The starting design is an 84-residue helical minibinder that lays its second and third helices against a helical target, the type VII secretion system (Wss) protein ESAT-6 from Actinokineospora. All structures and outcomes here come from computation, and none from experiment.

Target sequence: MSIQDQAQQLAGLADRLPTGGIQQLNNELQQIGQQVSSLLGQTQSANAVHSILSQAQNVANDLGQLLEQARTEITNAAHHHLSAG

Starting binder: MSKKEKDKKKIEEKKREMKRILEEILRATRNPLVREAVIELFFLFERIIEELEESDGASPEDVLKLYKILLRFLKRLLKIFSKA

Backbone model:
């Protein structure tokens, strides 16, 4: 994959970074957790669901980091081209 | 058809809808790390549903309510990766 292809791929990801988008996903995961607690209380199944939700929050945070990394890489690439020309 | 059978059919329909949304998200993103994270989220949601369906404390109606929230989450995720 060429440097130009990588820049185009990163630019596409940066264009998809809406303000607060990942935060909205985390809010919905918290809502699921609250509903599970309301429905099941402190059962074994509720505890299993909360553990899985914690893993889902970690994955959502990883998505947020991937998107922020893409934004940073586009900024660094732009600075590189400015110094060359 | 009993209420139990109608609720089970609705749950199966929601499972299919969730899978369709996953496929749309995967068509909308080319980044392999993003795709891997989305696939992991889908499996975790399926695990949540399995725990609820095996629970004596959650009725089919409760399971459907949680499916609606999970589908809302996935639709927001699709919107992040889609320009439609």
């Amino acid at each position: 994959m060429s440097i130009q292809d990588q820049a185009q791929q990163l630019a596409g990801l940066a264009d998809r970074l809406p303000t607060g988008g990942i935060q909205q996903l985390n809010n919905e995961l918290q809502q699921i957790g609250q509903q599970v607690s309301s429905l099941l209380g402190q059962t074994q199944s509720a505890n299993a669901v909360h553990s899985i939700l914690s893993q889902a929050q970690n994955v959502a945070n990883d998505l947020g980091q991937l998107l922020e990394q893409a934004r940073t890489e586009i900024t660094n690439a732009a600075h590189h081209h400015l110094s060359a020309g | 058809m009993s209420k139990k059978e109608k609720d089970k059919k609705k749950i199966e329909e929601k499972k299919r809808e969730m899978k369709r949304i996953l496929e749309e998200i995967l068509r909308a993103t080319r980044n392999p790390l993003v795709r891997e994270a989305v696939i992991e989220l889908f499996f975790l949601f399926e695990r949540i549903i399995e725990e609820l369906e095996e629970s004596d404390g959650a009725s089919p109606e409760d399971v459907l309510k949680l499916y609606k929230i999970l589908l809302r989450f996935l639709k927001r995720l699709l919107k992040i990766f889609s320009k439609a």

The interface is mostly hydrophobic. Binder helix 2 runs along the target from A48 to L66, with the binder's L41, L44 and I48 in the middle of that stretch. Helix 3 covers the target's L25, L29, I32 and L39, and its R76 forms a salt bridge with target E28. Each mutant is made from the baseline, the best design up to that point.

The first mutant, F81V, seems from the prediction to bind more strongly than the starting design. The phenylalanine, late in helix 3, only grazes target L63, and valine makes no steady contact, while binder R76 now reaches target L25. Shedding a bulky, little-used ring may let the helix settle. F81V enters the baseline.

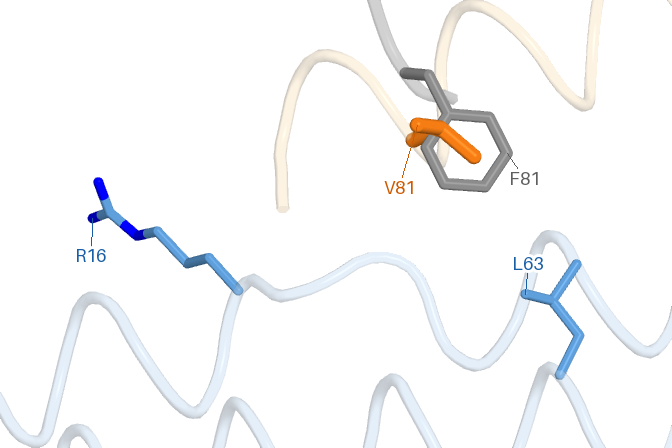
F81V near target R16 and L63, with the old side chain in gray, the new one in orange and target residues in blue. These views use one predicted model apiece and draw its polar contacts as dashes; the text counts only contacts that most of the models share.

Once L44R is made, the predicted interaction is severely undermined. The leucine lies against target I52, Q55 and A56, and with arginine the binder has no reliable placement at all. A charge is probably too costly to bury in this largely nonpolar patch, so L44 stays.

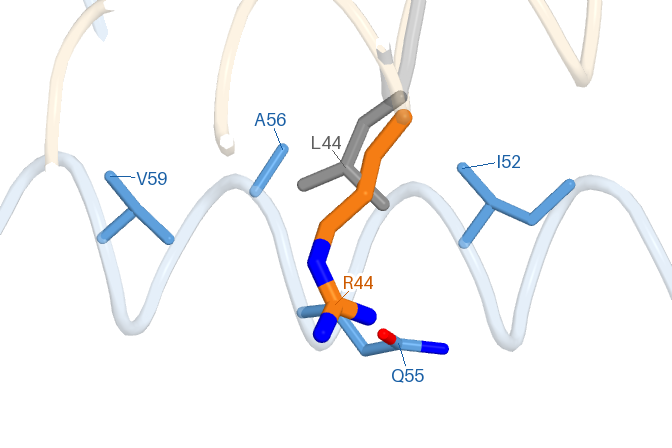
L44R, overlaid on the earlier design's pose, with target I52, Q55, A56 and V59.

A84V is predicted to bind more strongly than the baseline. At the binder's C-terminus, alanine just brushes target L67, whereas valine rests against both L17 and L67. The larger side chain appears to cover hydrophobic surface that a methyl group leaves open, and the mutation is kept.

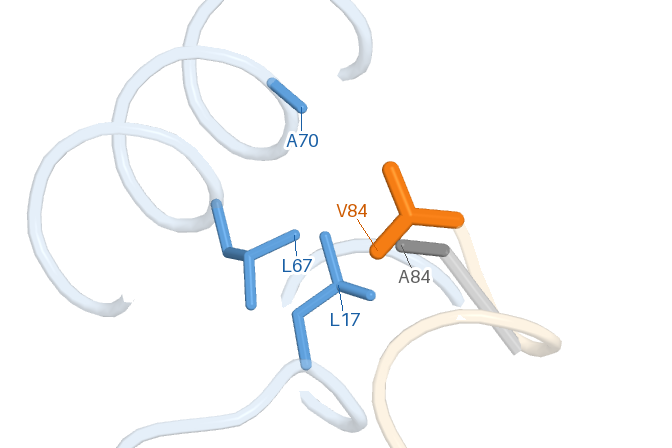
A84V with target L17, L67 and A70.

Against the target, A37K performs better than the baseline in the model. Alanine, in helix 2, meets only target L63. Lysine keeps that contact, stretches along V59 and D62, and forms a salt bridge with D62. Its hydrocarbon stem and charged tip seem well matched to a hydrophobic patch with an acidic rim. Binder V84 loses target L17, but A37K is carried forward.

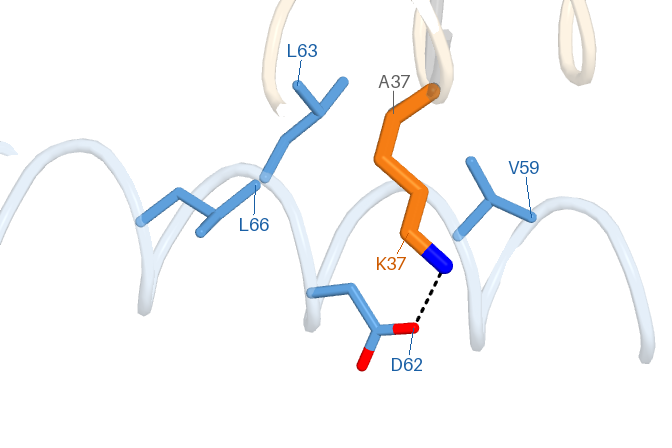
A37K with target V59, D62, L63 and L66.

L41A/E51Q appears, by prediction, to bind far less strongly than the baseline. Alanine at 41 gives up the leucine's hold on target A56 and scarcely reaches V59, while glutamine at 51 keeps the glutamate's contacts with A48 and V49. Other contacts shift, and binder F45 leaves target L29. A cavity at 41 is the likelier cause, though neither mutation is tested alone. Both are dropped.

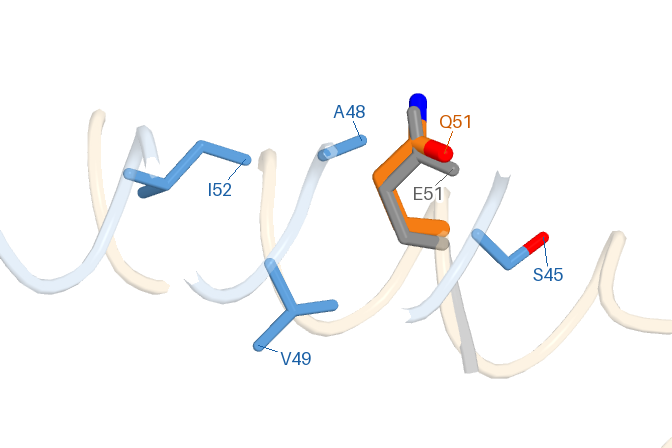
E51Q, from the L41A/E51Q mutant, with target S45, A48, V49 and I52.

With I69T, the modelled interaction is about the same as the baseline's. The isoleucine, in helix 3, touches target E28 and I32, and threonine retains only I32. A smaller branched side chain may be enough here, but it brings no advantage and I69 remains.

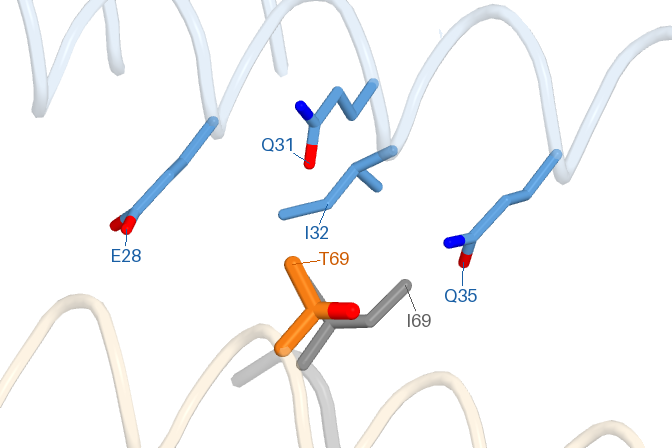
I69T with target E28, Q31, I32 and Q35.

For K37R/R72H, computed binding is weaker than the baseline's. Arginine at 37 reproduces the lysine's contacts, including the salt bridge to target D62. At 72, an arginine lying against target E28 gives way to a histidine that hydrogen-bonds to it. Losing positive charge beside that glutamate could matter, but the contacts offer no clear explanation. The pair is set aside.

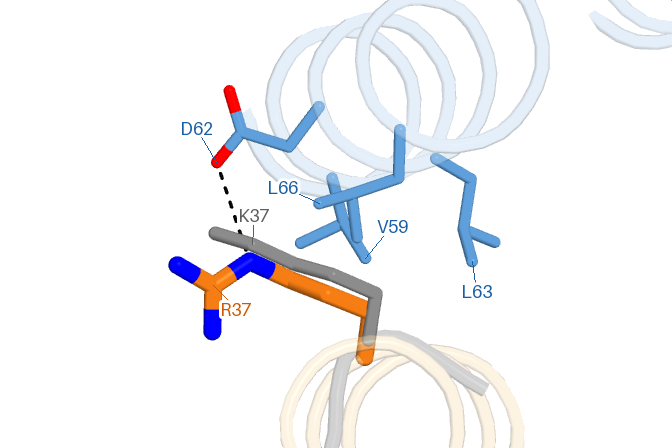
K37R, from the K37R/R72H mutant, with target V59, D62, L63 and L66.

The L52P form is expected to do worse than the baseline. The leucine lightly touches target V36 and L40, and proline only skims S45. Binder I48, S55 and L66 also lose target V49, L40 and I32, respectively, despite some new contacts along helix 3. Proline lacks a backbone NH and probably distorts helix 2, so L52 is retained.

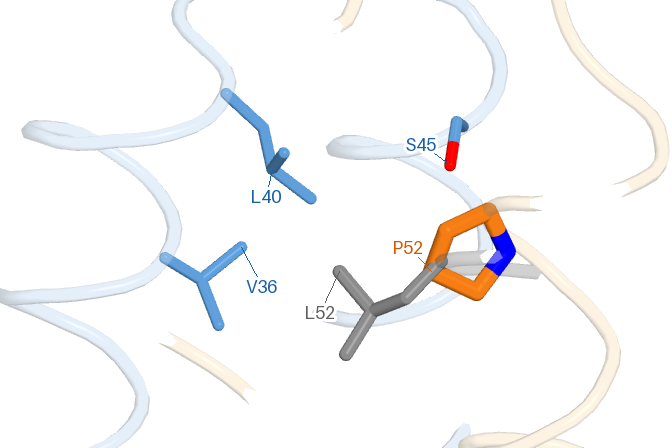
L52P with target V36, L40 and S45.

It seems from the model that L77K binds much less strongly than the baseline. The leucine spans target L25 and L63, while lysine leaves both for G21. The binder's neighbouring F73 and R76 lose target L29 and L25 as well. This site between two leucines apparently needs a nonpolar occupant, and L77 stays.

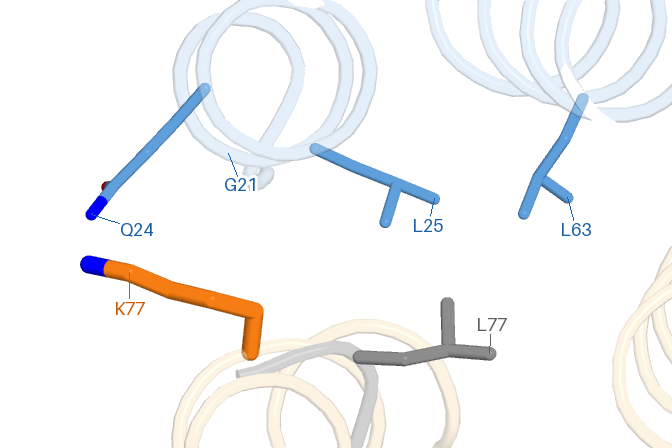
L77K with target G21, Q24, L25 and L63.

Once V63I/K65E is made, the predicted interaction is strengthened. Neither valine nor isoleucine at binder position 63 holds a steady target contact, and glutamate at 65 grazes target Q35 just as lysine does. Binder S55 loses target L40. These contacts do not account for the gain, which might come from the binder's own packing or charge balance. Both mutations join the baseline.

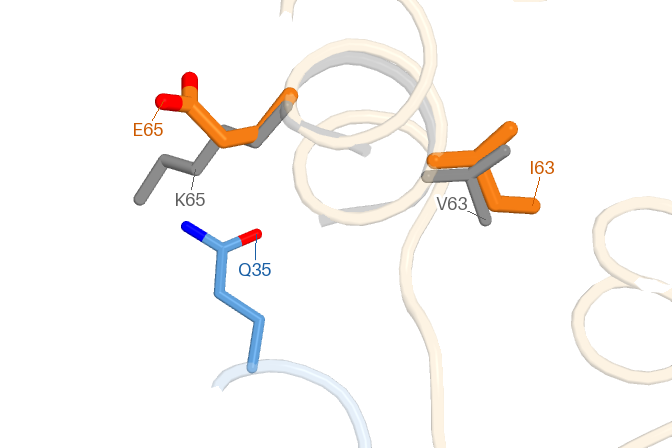
V63I/K65E with target Q35.

L70A is computed to bind less strongly than the baseline. The leucine sits against target I32, which alanine does not reach, and binder R72 loses a hydrogen bond to target Q31. New contacts from binder V34, L52 and S55 apparently fail to make up for the thinner cover over I32. The baseline keeps L70.

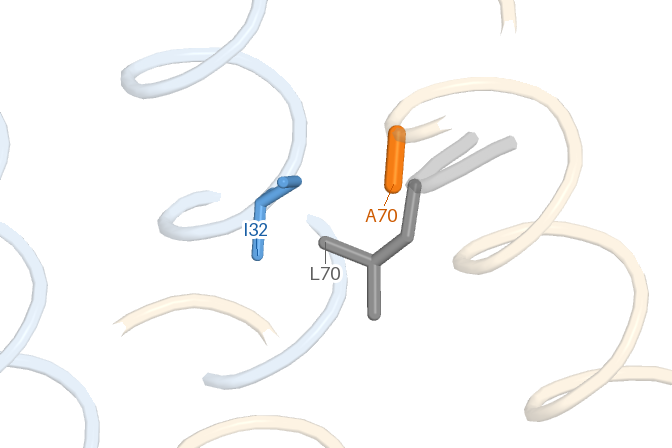
L70A with target I32.

R47K performs on a par with the baseline in the prediction. The arginine, in helix 2, leans on target I52, and lysine touches it only faintly. A backbone hydrogen bond appears between binder F73 and target E28. Either long basic side chain seems acceptable at 47, and R47 is left in place.

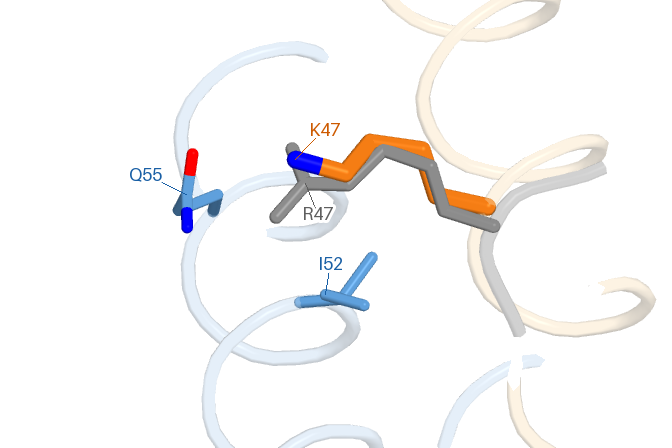
R47K with target I52 and Q55.

The R76K mutant seems, as modelled, to bind about as strongly as the baseline. Lysine loses the arginine's contact with target Q24 but preserves both the contact with L25 and the salt bridge to E28. That shared combination of a long stem and a positive tip probably explains the tie. R76 is retained.

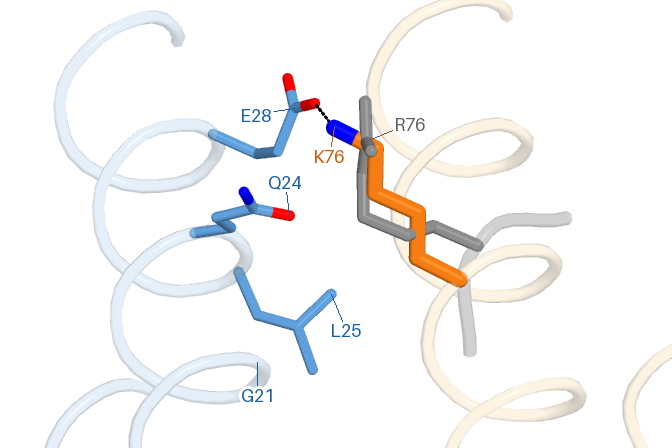
R76K with target G21, Q24, L25 and E28.

With E51P/E65S/R72Q, the computed interaction is greatly weakened. Proline at 51 loses target A48 and V49 and may disturb helix 2. Serine at 65 turns a faint contact with target Q35 into a hydrogen bond. Glutamine at 72 gives up the salt bridge to target E28 and the hydrogen bond to Q31 that arginine makes in this baseline. The proline and the lost charge are both plausible causes, and none of the three is kept.

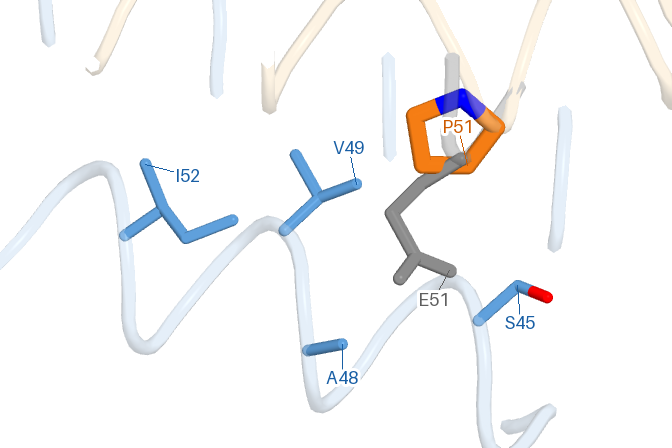
E51P, from the E51P/E65S/R72Q mutant, with target S45, A48, V49 and I52.

For I69M/R76Y/L77N, predicted binding falls far below the baseline's. Methionine at 69 keeps target I32 and adds E28. Tyrosine at 76 makes no lasting contact, forfeiting target Q24, L25 and the E28 salt bridge. Asparagine at 77 abandons target L25 and L63 and merely brushes P18 and G21, and binder L70 comes off target I32. The result echoes L77K, although the loss cannot be assigned to one mutation. All three are discarded.

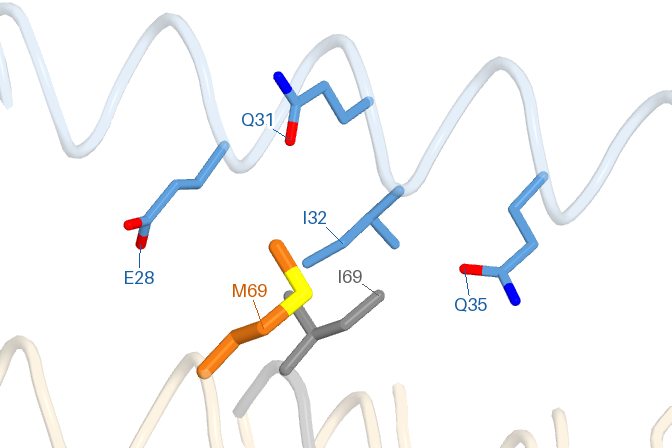
I69M, from the I69M/R76Y/L77N mutant, with target E28, Q31, I32 and Q35.

Against the target, V34I/E40Q/F73V is predicted to outperform the baseline. Isoleucine at 34 adds target L67 to the valine's L63 and L66, while glutamine at 40 has a looser contact with V59 than glutamate does. Valine at 73 keeps target L25 and trades L29 for E28. Binder L52 gains target V36, and binder I80 moves from target L25 to P18. Fuller coverage of the leucine cluster may help, as may less bulk at 73, but their effects are not separated. All three are adopted.

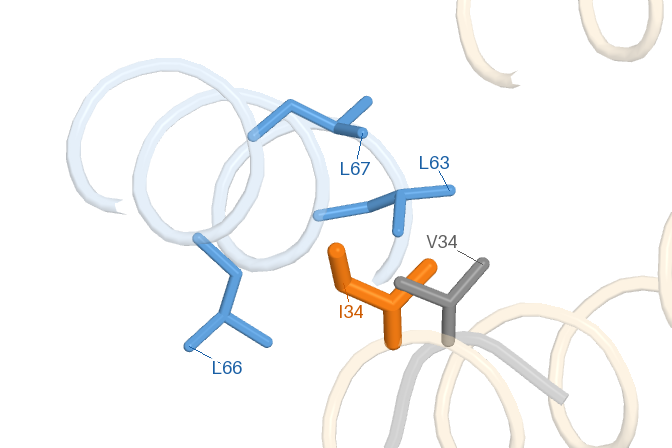
V34I, from the V34I/E40Q/F73V mutant, with target L63, L66 and L67.

This last baseline, V34I/A37K/E40Q/V63I/K65E/F73V/F81V/A84V, is the best design overall. It is predicted to bind far better than the start, with a confidently modelled interface.

Final binder: MSKKEKDKKKIEEKKREMKRILEEILRATRNPLIREKVIQLFFLFERIIEELEESDGASPEDILELYKILLRVLKRLLKIVSKV

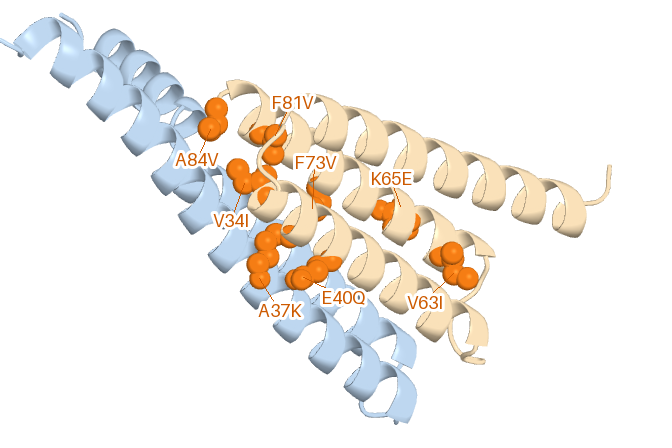
The final complex, with the target in pale blue, the binder in pale orange and side chains that differ from the start as orange spheres.

For this target, the predictions favor a hydrophobic face built from two unbroken helices. On binder helix 2, L44 and probably L41 anchor the target's I52 to V59 stretch, flanked by I48 over V49 and L53 and by I34 over L63, L66 and L67. On helix 3, leucine suits position 70, against target I32, and position 77, between target L25 and L63. Valine serves at 81 and 84, both of which meet target L67 in the final model, and aromatic bulk appears unnecessary at 73 and 81.

Positive charge is favored at the rim, with lysine at binder position 37 for target D62, and arginine or lysine at 76 and probably arginine at 72 for target E28. Binder positions 47 and 69 tolerate modest changes. The predictions argue against charge at 44 or 77, against trimming 70 and probably 41 to alanine, and against proline in the contacting part of helix 2.